# Mutations in a minibinder against an AlpA family phage regulatory protein

The target was an AlpA family phage regulatory protein from Gammaproteobacteria.

Target sequence: MSSLSEMAKRLGVSRMTLSHYANGTRGMGNFPKPVAGVLSGSVLYAWHEVADWLYQQNKISQPDYDVAKAAGAF

Starting binder sequence: SSELRRKRRALANIIRHFVRDNSKKMRRKARKGELEAEKLKKKIKVIKSLVRRAEKLELPKKARMAKSLLAMAEKFLPEVEARENA

Backbone model:
């Protein structure tokens, strides 16, 4: 589980860009739903789901997707 | 160019966080006997790619970080394979 800030750093995309995807204001929609922390305000996502979505939406390259998948195995 | 600076910054961040996260977890799993040879081989391929990318974008400090992780993974791999084949 990861925050948008942690994912931005590890994927090489900006935090603002991920926030826009999560809010539905950018991209083709269907960004993964949070898996924890919505009520507390410390919103967390499933790393693999976000990486898969970004890859499927052509928002990250194959090498960056490979890195994300290798990191997520932990 | 601004694109090149962006690519260098993005890769530097990717490598820093990947090496930190994987160093911690790999050492923890090694202590617990939880490393898996197949997954480790896949990580080694990714780490080698990160080394090449860091060198291409002239990030020698990041290349050294990735090489250190590579050395750790390559040291663990024969131990893990021996355990799995026992």
């Amino acid at each position: 589980m990861s925050s948008l800030s942690e994912m931005a750093k590890r994927l090489g995309v900006s935090r603002m860009t991920l926030s826009h995807y999560a809010n539905g204001t950018r991209g083709m929609g269907n960004f993964p739903k949070p898996v924890a922390g919505v009520l507390s305000g410390s919103v967390l996502y499933a790393w693999h789901e976000v990486a898969d979505w970004l890859y499927q939406q052509n928002k990250i390259s194959q090498p960056d997707y490979d890195v994300a998948k290798a990191a997520g195995a932990f | 160019s601004s694109e090149l600076r962006r690519k260098r910054r993005a890769l530097a961040n990717i490598i820093r966080h990947f090496v930190r996260d994987n160093s911690k977890k790999m050492r923890r799993k090694a202590r617990k006997g939880e490393l898996e040879a197949e997954k480790l081989k896949k990580k080694i391929k990714v780490i080698k790619s990160l080394v090449r990318r860091a060198e291409k974008l002239e990030l020698p400090k990041k290349a050294r970080m990735a090489k250190s992780l590579l050395a750790m993974a390559e040291k663990f791999l024969p131990e893990v394979e021996a355990r799995e084949n026992a």

All structures and binding outcomes reported here were computed by a model, and none was measured.

## Trial 1: N13W + V46M

In the starting binder, N13 on helix 1 only grazed target K9, while V46 on helix 2 rested against target V67 and A70. The double mutant ranked far worse and was dropped. The model could not place it reliably on the target. Either larger side chain may have crowded the interface, but this trial did not separate their effects.

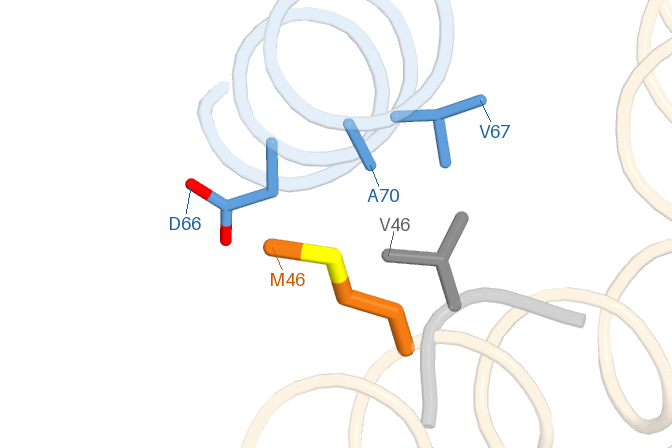
V46M near target D66, V67 and A70, with the old side chain in gray, the new one in orange and target residues in blue. Each close-up shows one of several predicted models, with close polar atoms joined by dashes; the description keeps to bonds found in a majority of the models.

## Trial 2: R53L

Binder R53, on helix 2, formed a salt bridge with target D64. Leucine was predicted to impair binding severely, so the starting design remained the current lead. No dependable complex emerged, probably because a short, nonpolar side chain could not pair with the aspartate.

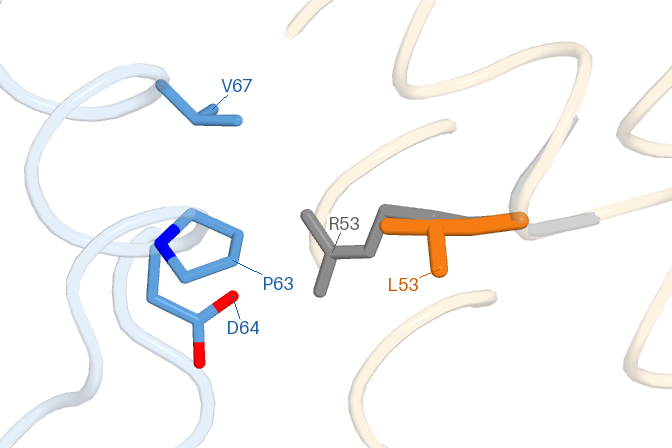
R53L overlaid on the earlier design's pose, with target P63, D64 and V67.

## Trial 3: N22Q

N22, on binder helix 1, lay against target F74. The glutamine variant ranked better and became the current lead. Q22 formed a hydrogen bond to the backbone of target A71, although binder K43 lost its bond to the backbone of target A70. The extra methylene likely gave the amide the reach it needed.

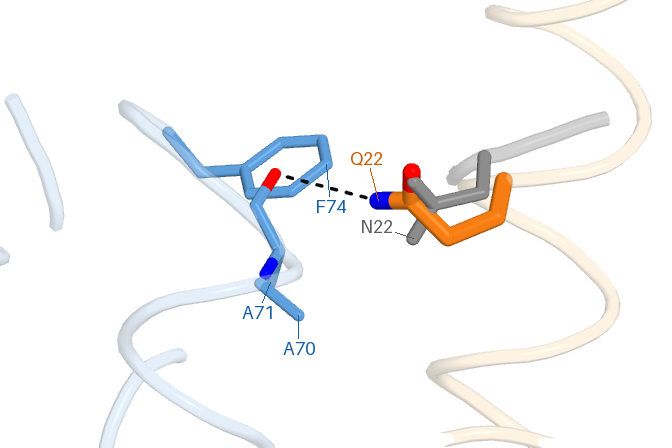
N22Q beside target A70, A71 and F74.

## Trial 4: V46M

In the current lead, V46 contacted target D66, V67 and A70. Methionine alone was predicted to be highly damaging, and valine was kept. The binding mode became uncertain, suggesting that a long side chain did not fit so close to the target helix. This mutation could have sufficed to explain trial 1, leaving the effect of N13W unknown.

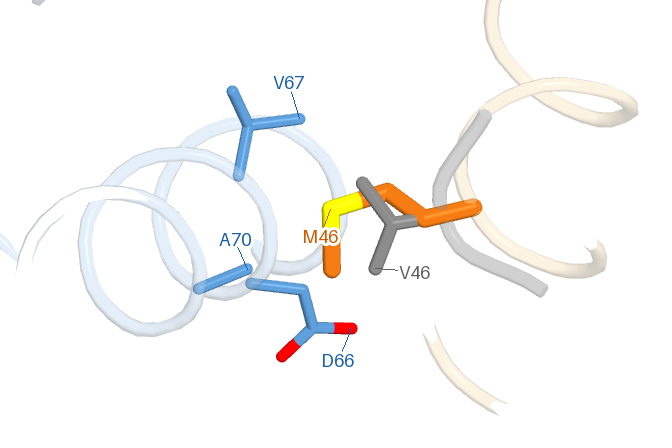
V46M with target D66, V67 and A70.

## Trial 5: Q22L + L50V

Binder Q22 hydrogen-bonded to the backbone of target A71, and L50 on binder helix 2 touched target V67. By the model, this variant was far less likely to bind, and it was set aside. Its position on the target was unresolved. Leucine could not supply the amide's hydrogen bond, and the shorter valine may have fallen short of V67; either could have been responsible.

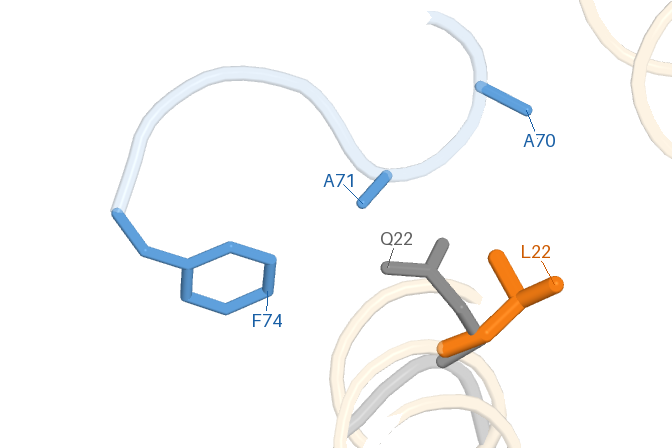
Q22L superimposed on the earlier design's pose, near target A70, A71 and F74.

## Trial 6: H17K

H17, on binder helix 1, leaned against target K9 and R10. With lysine there, the design ranked far below the current lead, which was retained. No reliable bound structure was obtained. A long, positively charged side chain was plausibly repelled by these basic target residues.

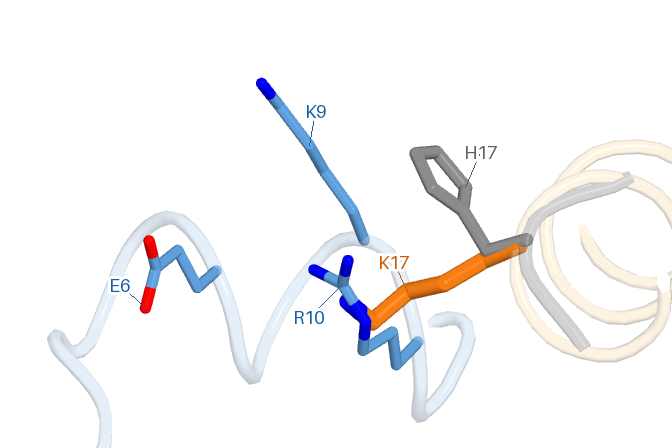
H17K placed on the earlier design's pose, with target E6, K9 and R10.

## Trial 7: H17T

The same histidine, next to target K9 and R10, was changed to threonine. This mutation was predicted to improve binding and was carried forward. T17 touched target R10, while binder N13 gained contact with target K9 and binder R20 formed a salt bridge with target E6. A small, neutral side chain may have let its neighbours settle closer to the target.

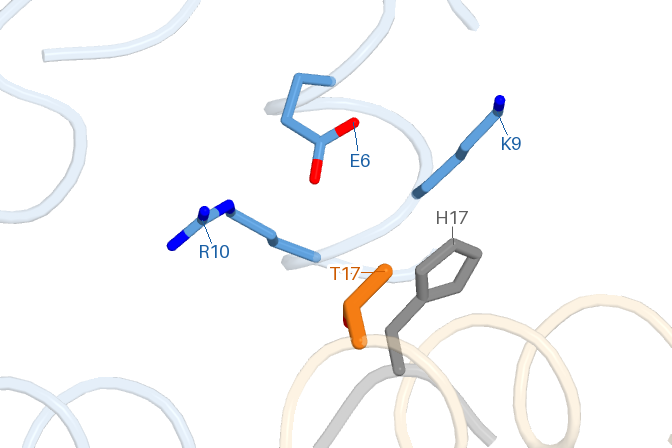
H17T beside target E6, K9 and R10.

## Trial 8: N13D

Binder N13 now rested against target K9. The aspartate variant was predicted to bind more weakly and was not adopted. D13 still touched K9 but formed no salt bridge with it, and binder K43 gained a hydrogen bond to the backbone of target A73. These contacts did not explain the decline.

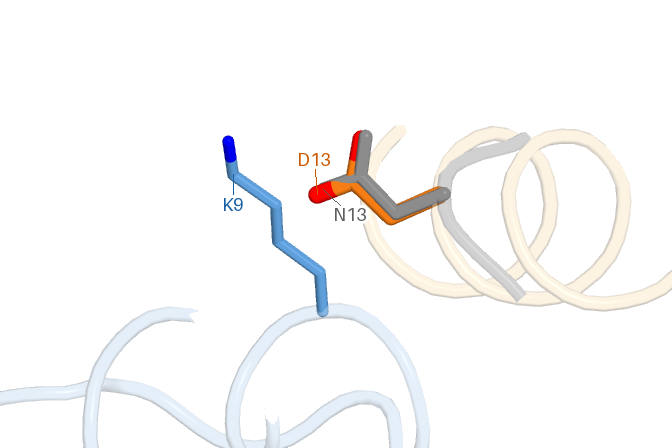
N13D next to target K9.

## Trial 9: R16H

R16, on binder helix 1, held a positive charge close to that of target K9. Histidine was predicted to be tolerated, ranking about the same, and the current lead was unchanged. H16 made no persistent target contact. Relieving this possible repulsion apparently mattered little by itself.

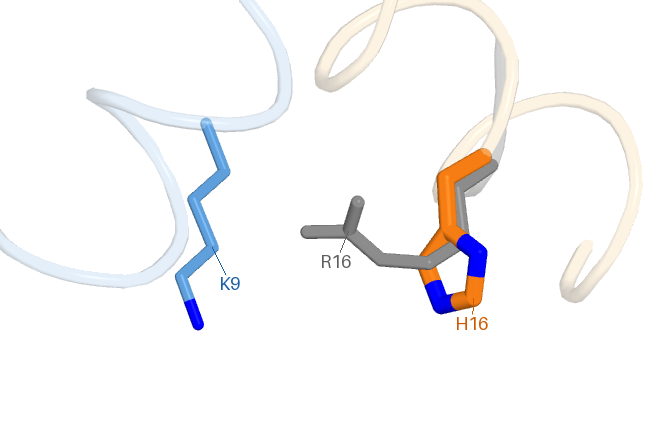
R16H with target K9.

## Trial 10: T17Q + R20Q

On binder helix 1, T17 touched target R10, while R20 paired with target E6 and also lay near the like-charged R10. Together the mutations ranked far worse, and neither was kept. Q17 contacted target K9 and R10, Q20 had no lasting partner, and binder N13 lost its contact with K9. The missing salt bridge, renewed bulk at position 17, or both may have caused the drop.

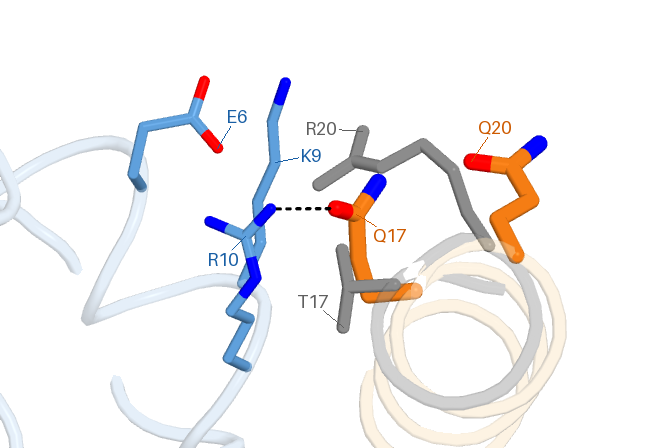
T17Q + R20Q with target E6, K9 and R10.

## Trial 11: R16H + L40F

Binder R16 sat near target K9, whereas L40 on binder helix 2 had no consistent contact with the target. The pair was predicted to be advantageous, and the variant became the current lead. Neither new residue engaged the target steadily. However, binder loop residue E36 gained packing and a backbone-to-backbone hydrogen bond with target F74, and binder K43 bonded to the backbone of target A73. Because R16H alone had been neutral, L40F was the likely source of the gain, alone or together with H16. It may have repositioned the loop and helix 2 around the end of the target chain.

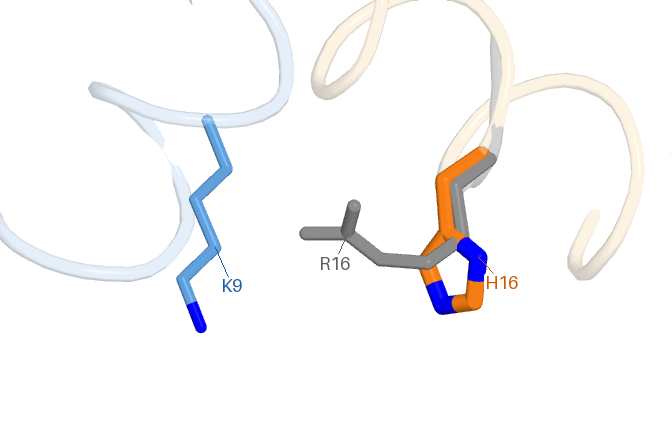
R16H shown with target K9.

## Trial 12: F18R

F18, on binder helix 1, covered target V67, A70 and A71. Arginine made the design much less likely to bind, by the model, so phenylalanine stayed. The variant had no well-defined placement. This nonpolar patch probably suited an aromatic ring and offered little to offset the cost of burying a charge.

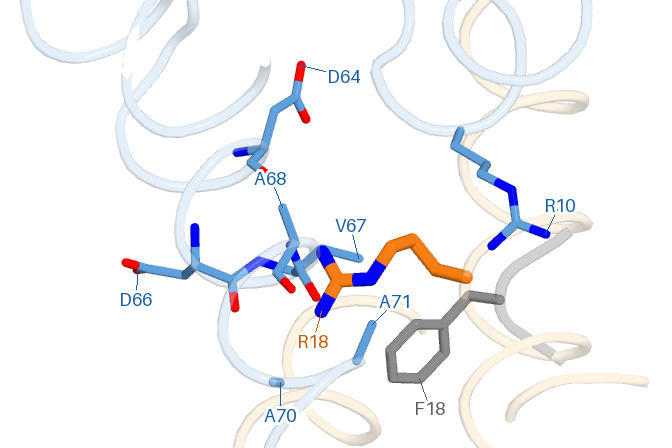
F18R overlaid on the earlier design's pose, with target residues including V67, A70 and A71.

## Trial 13: I14Q + R20G

I14, on binder helix 1, nestled among target L11, G12, D64 and V67, and binder R20 formed the salt bridge to target E6. The variant was predicted to bind far more weakly and was discarded. Q14 touched target V67 and hydrogen-bonded to the backbone of target R10, but G20 made no stable contact. Binder A10 also parted from target G12, and binder E36 lost its backbone bond to target F74. Reduced nonpolar packing, the lost salt bridge and glycine's tendency to loosen helices could each have contributed.

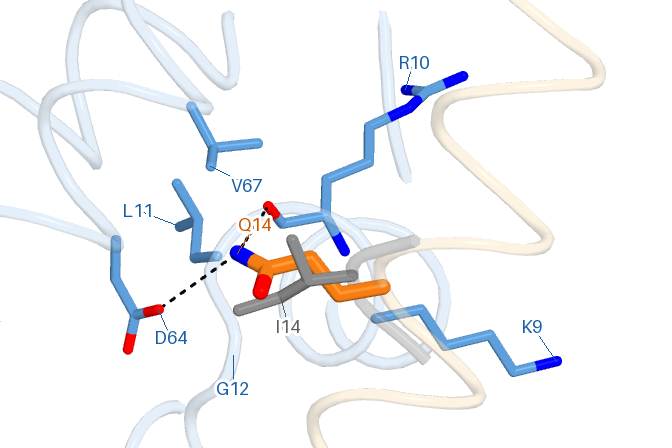
I14Q among target residues including R10, L11, G12, D64 and V67.

## Trial 14: I14W + F18I

Binder I14 contacted target L11, G12, D64 and V67, and F18, a helical turn away, contacted target V67, A70 and A71. This combination ranked far behind the current lead and was not retained. The model found no convincing complex. Both positions remained hydrophobic, so shape was the likely problem: tryptophan may have been too large, or isoleucine too small to replace the ring.

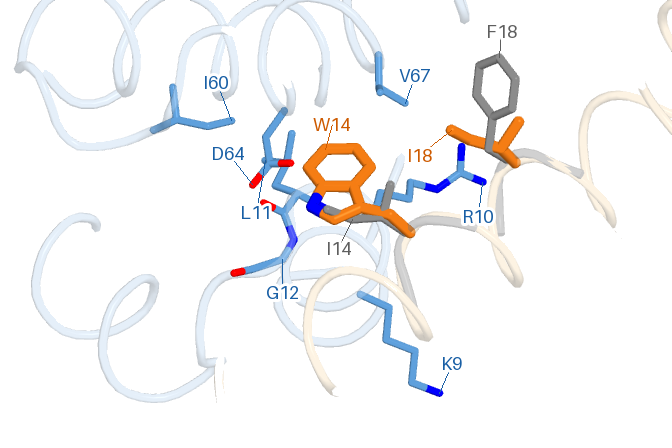
I14W + F18I laid over the earlier design's pose, with target residues including L11, G12, D64 and V67.

## Trial 15: V46L

Binder V46 sat against target D66, V67 and A70. Leucine was predicted to impair binding greatly, and the current lead stood. No trustworthy arrangement of the chains was found. As with methionine, the result suggested a space too tight for a side chain longer than valine.

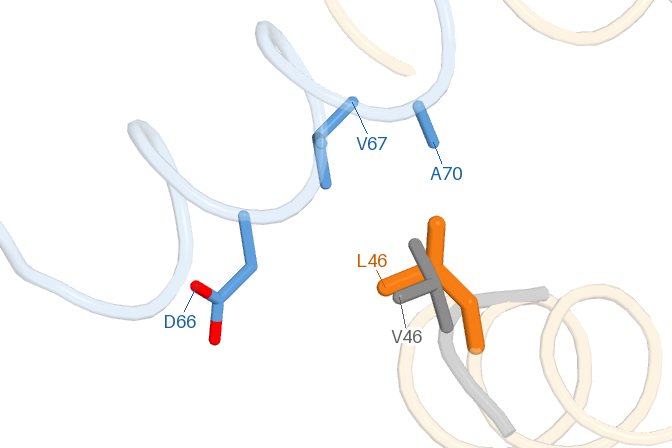
V46L beside target D66, V67 and A70.

## Trial 16: Q22Y

Binder Q22 hydrogen-bonded to the backbone of target A71 and packed against that residue and target F74. The tyrosine variant ranked far worse, so glutamine was kept. Its contacts could not be assigned with confidence. The rigid, bulky ring probably could neither fit this site nor reproduce the amide's bond.

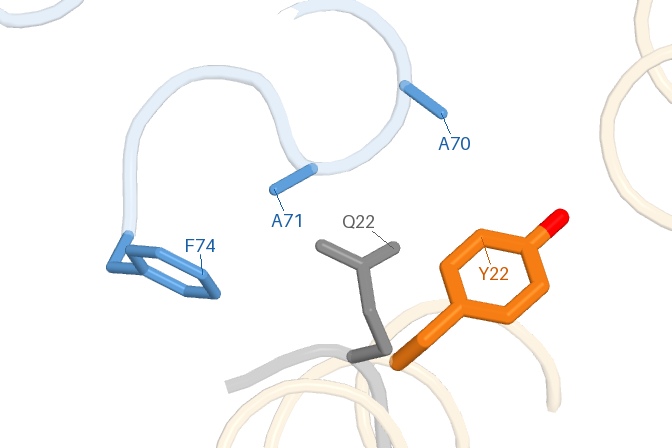
Q22Y near target A70, A71 and F74.

## Final design: R16H + H17T + N22Q + L40F

The best design overall came from trial 11. It ranked far better than the starting binder, and its interface was modelled with confidence.

Final binder sequence: SSELRRKRRALANIIHTFVRDQSKKMRRKARKGELEAEKFKKKIKVIKSLVRRAEKLELPKKARMAKSLLAMAEKFLPEVEARENA

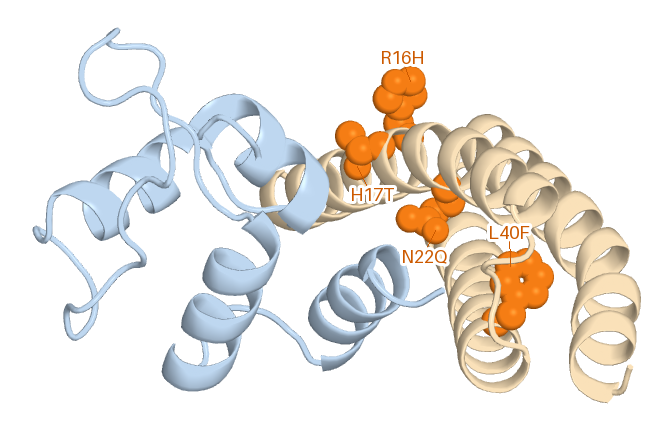
The whole final complex, with the target in pale blue, the binder in pale orange and side chains that differ from the start as orange spheres.

## What the predictions favored

The predictions favored a closely fitted nonpolar core around target V67, built from binder I14 and F18 on helix 1 and V46 and L50 on helix 2. The clearest preferences were for phenylalanine over a charged residue at 18 and for compact valine at 46. Branched aliphatic residues appeared to suit 14 and 50, although these were changed only alongside other mutations.

Around that core, the model preferred small, neutral threonine at binder position 17, glutamine at 22 to reach the backbone of target A71, and arginine at 53 to pair with target D64. The final interface also included salt bridges from binder R20 to target E6 and from binder D21 to target R10, neither tested in isolation. Binder K25, K29, L35, E36, K39 and K43 surrounded target F74, an arrangement that phenylalanine at 40 may have supported indirectly.

The changes to avoid, according to the predictions, were longer side chains at binder position 46, positive charge at 17 or 18, a bulky ring at 22, aspartate at 13 and loss of the salt bridge at 53.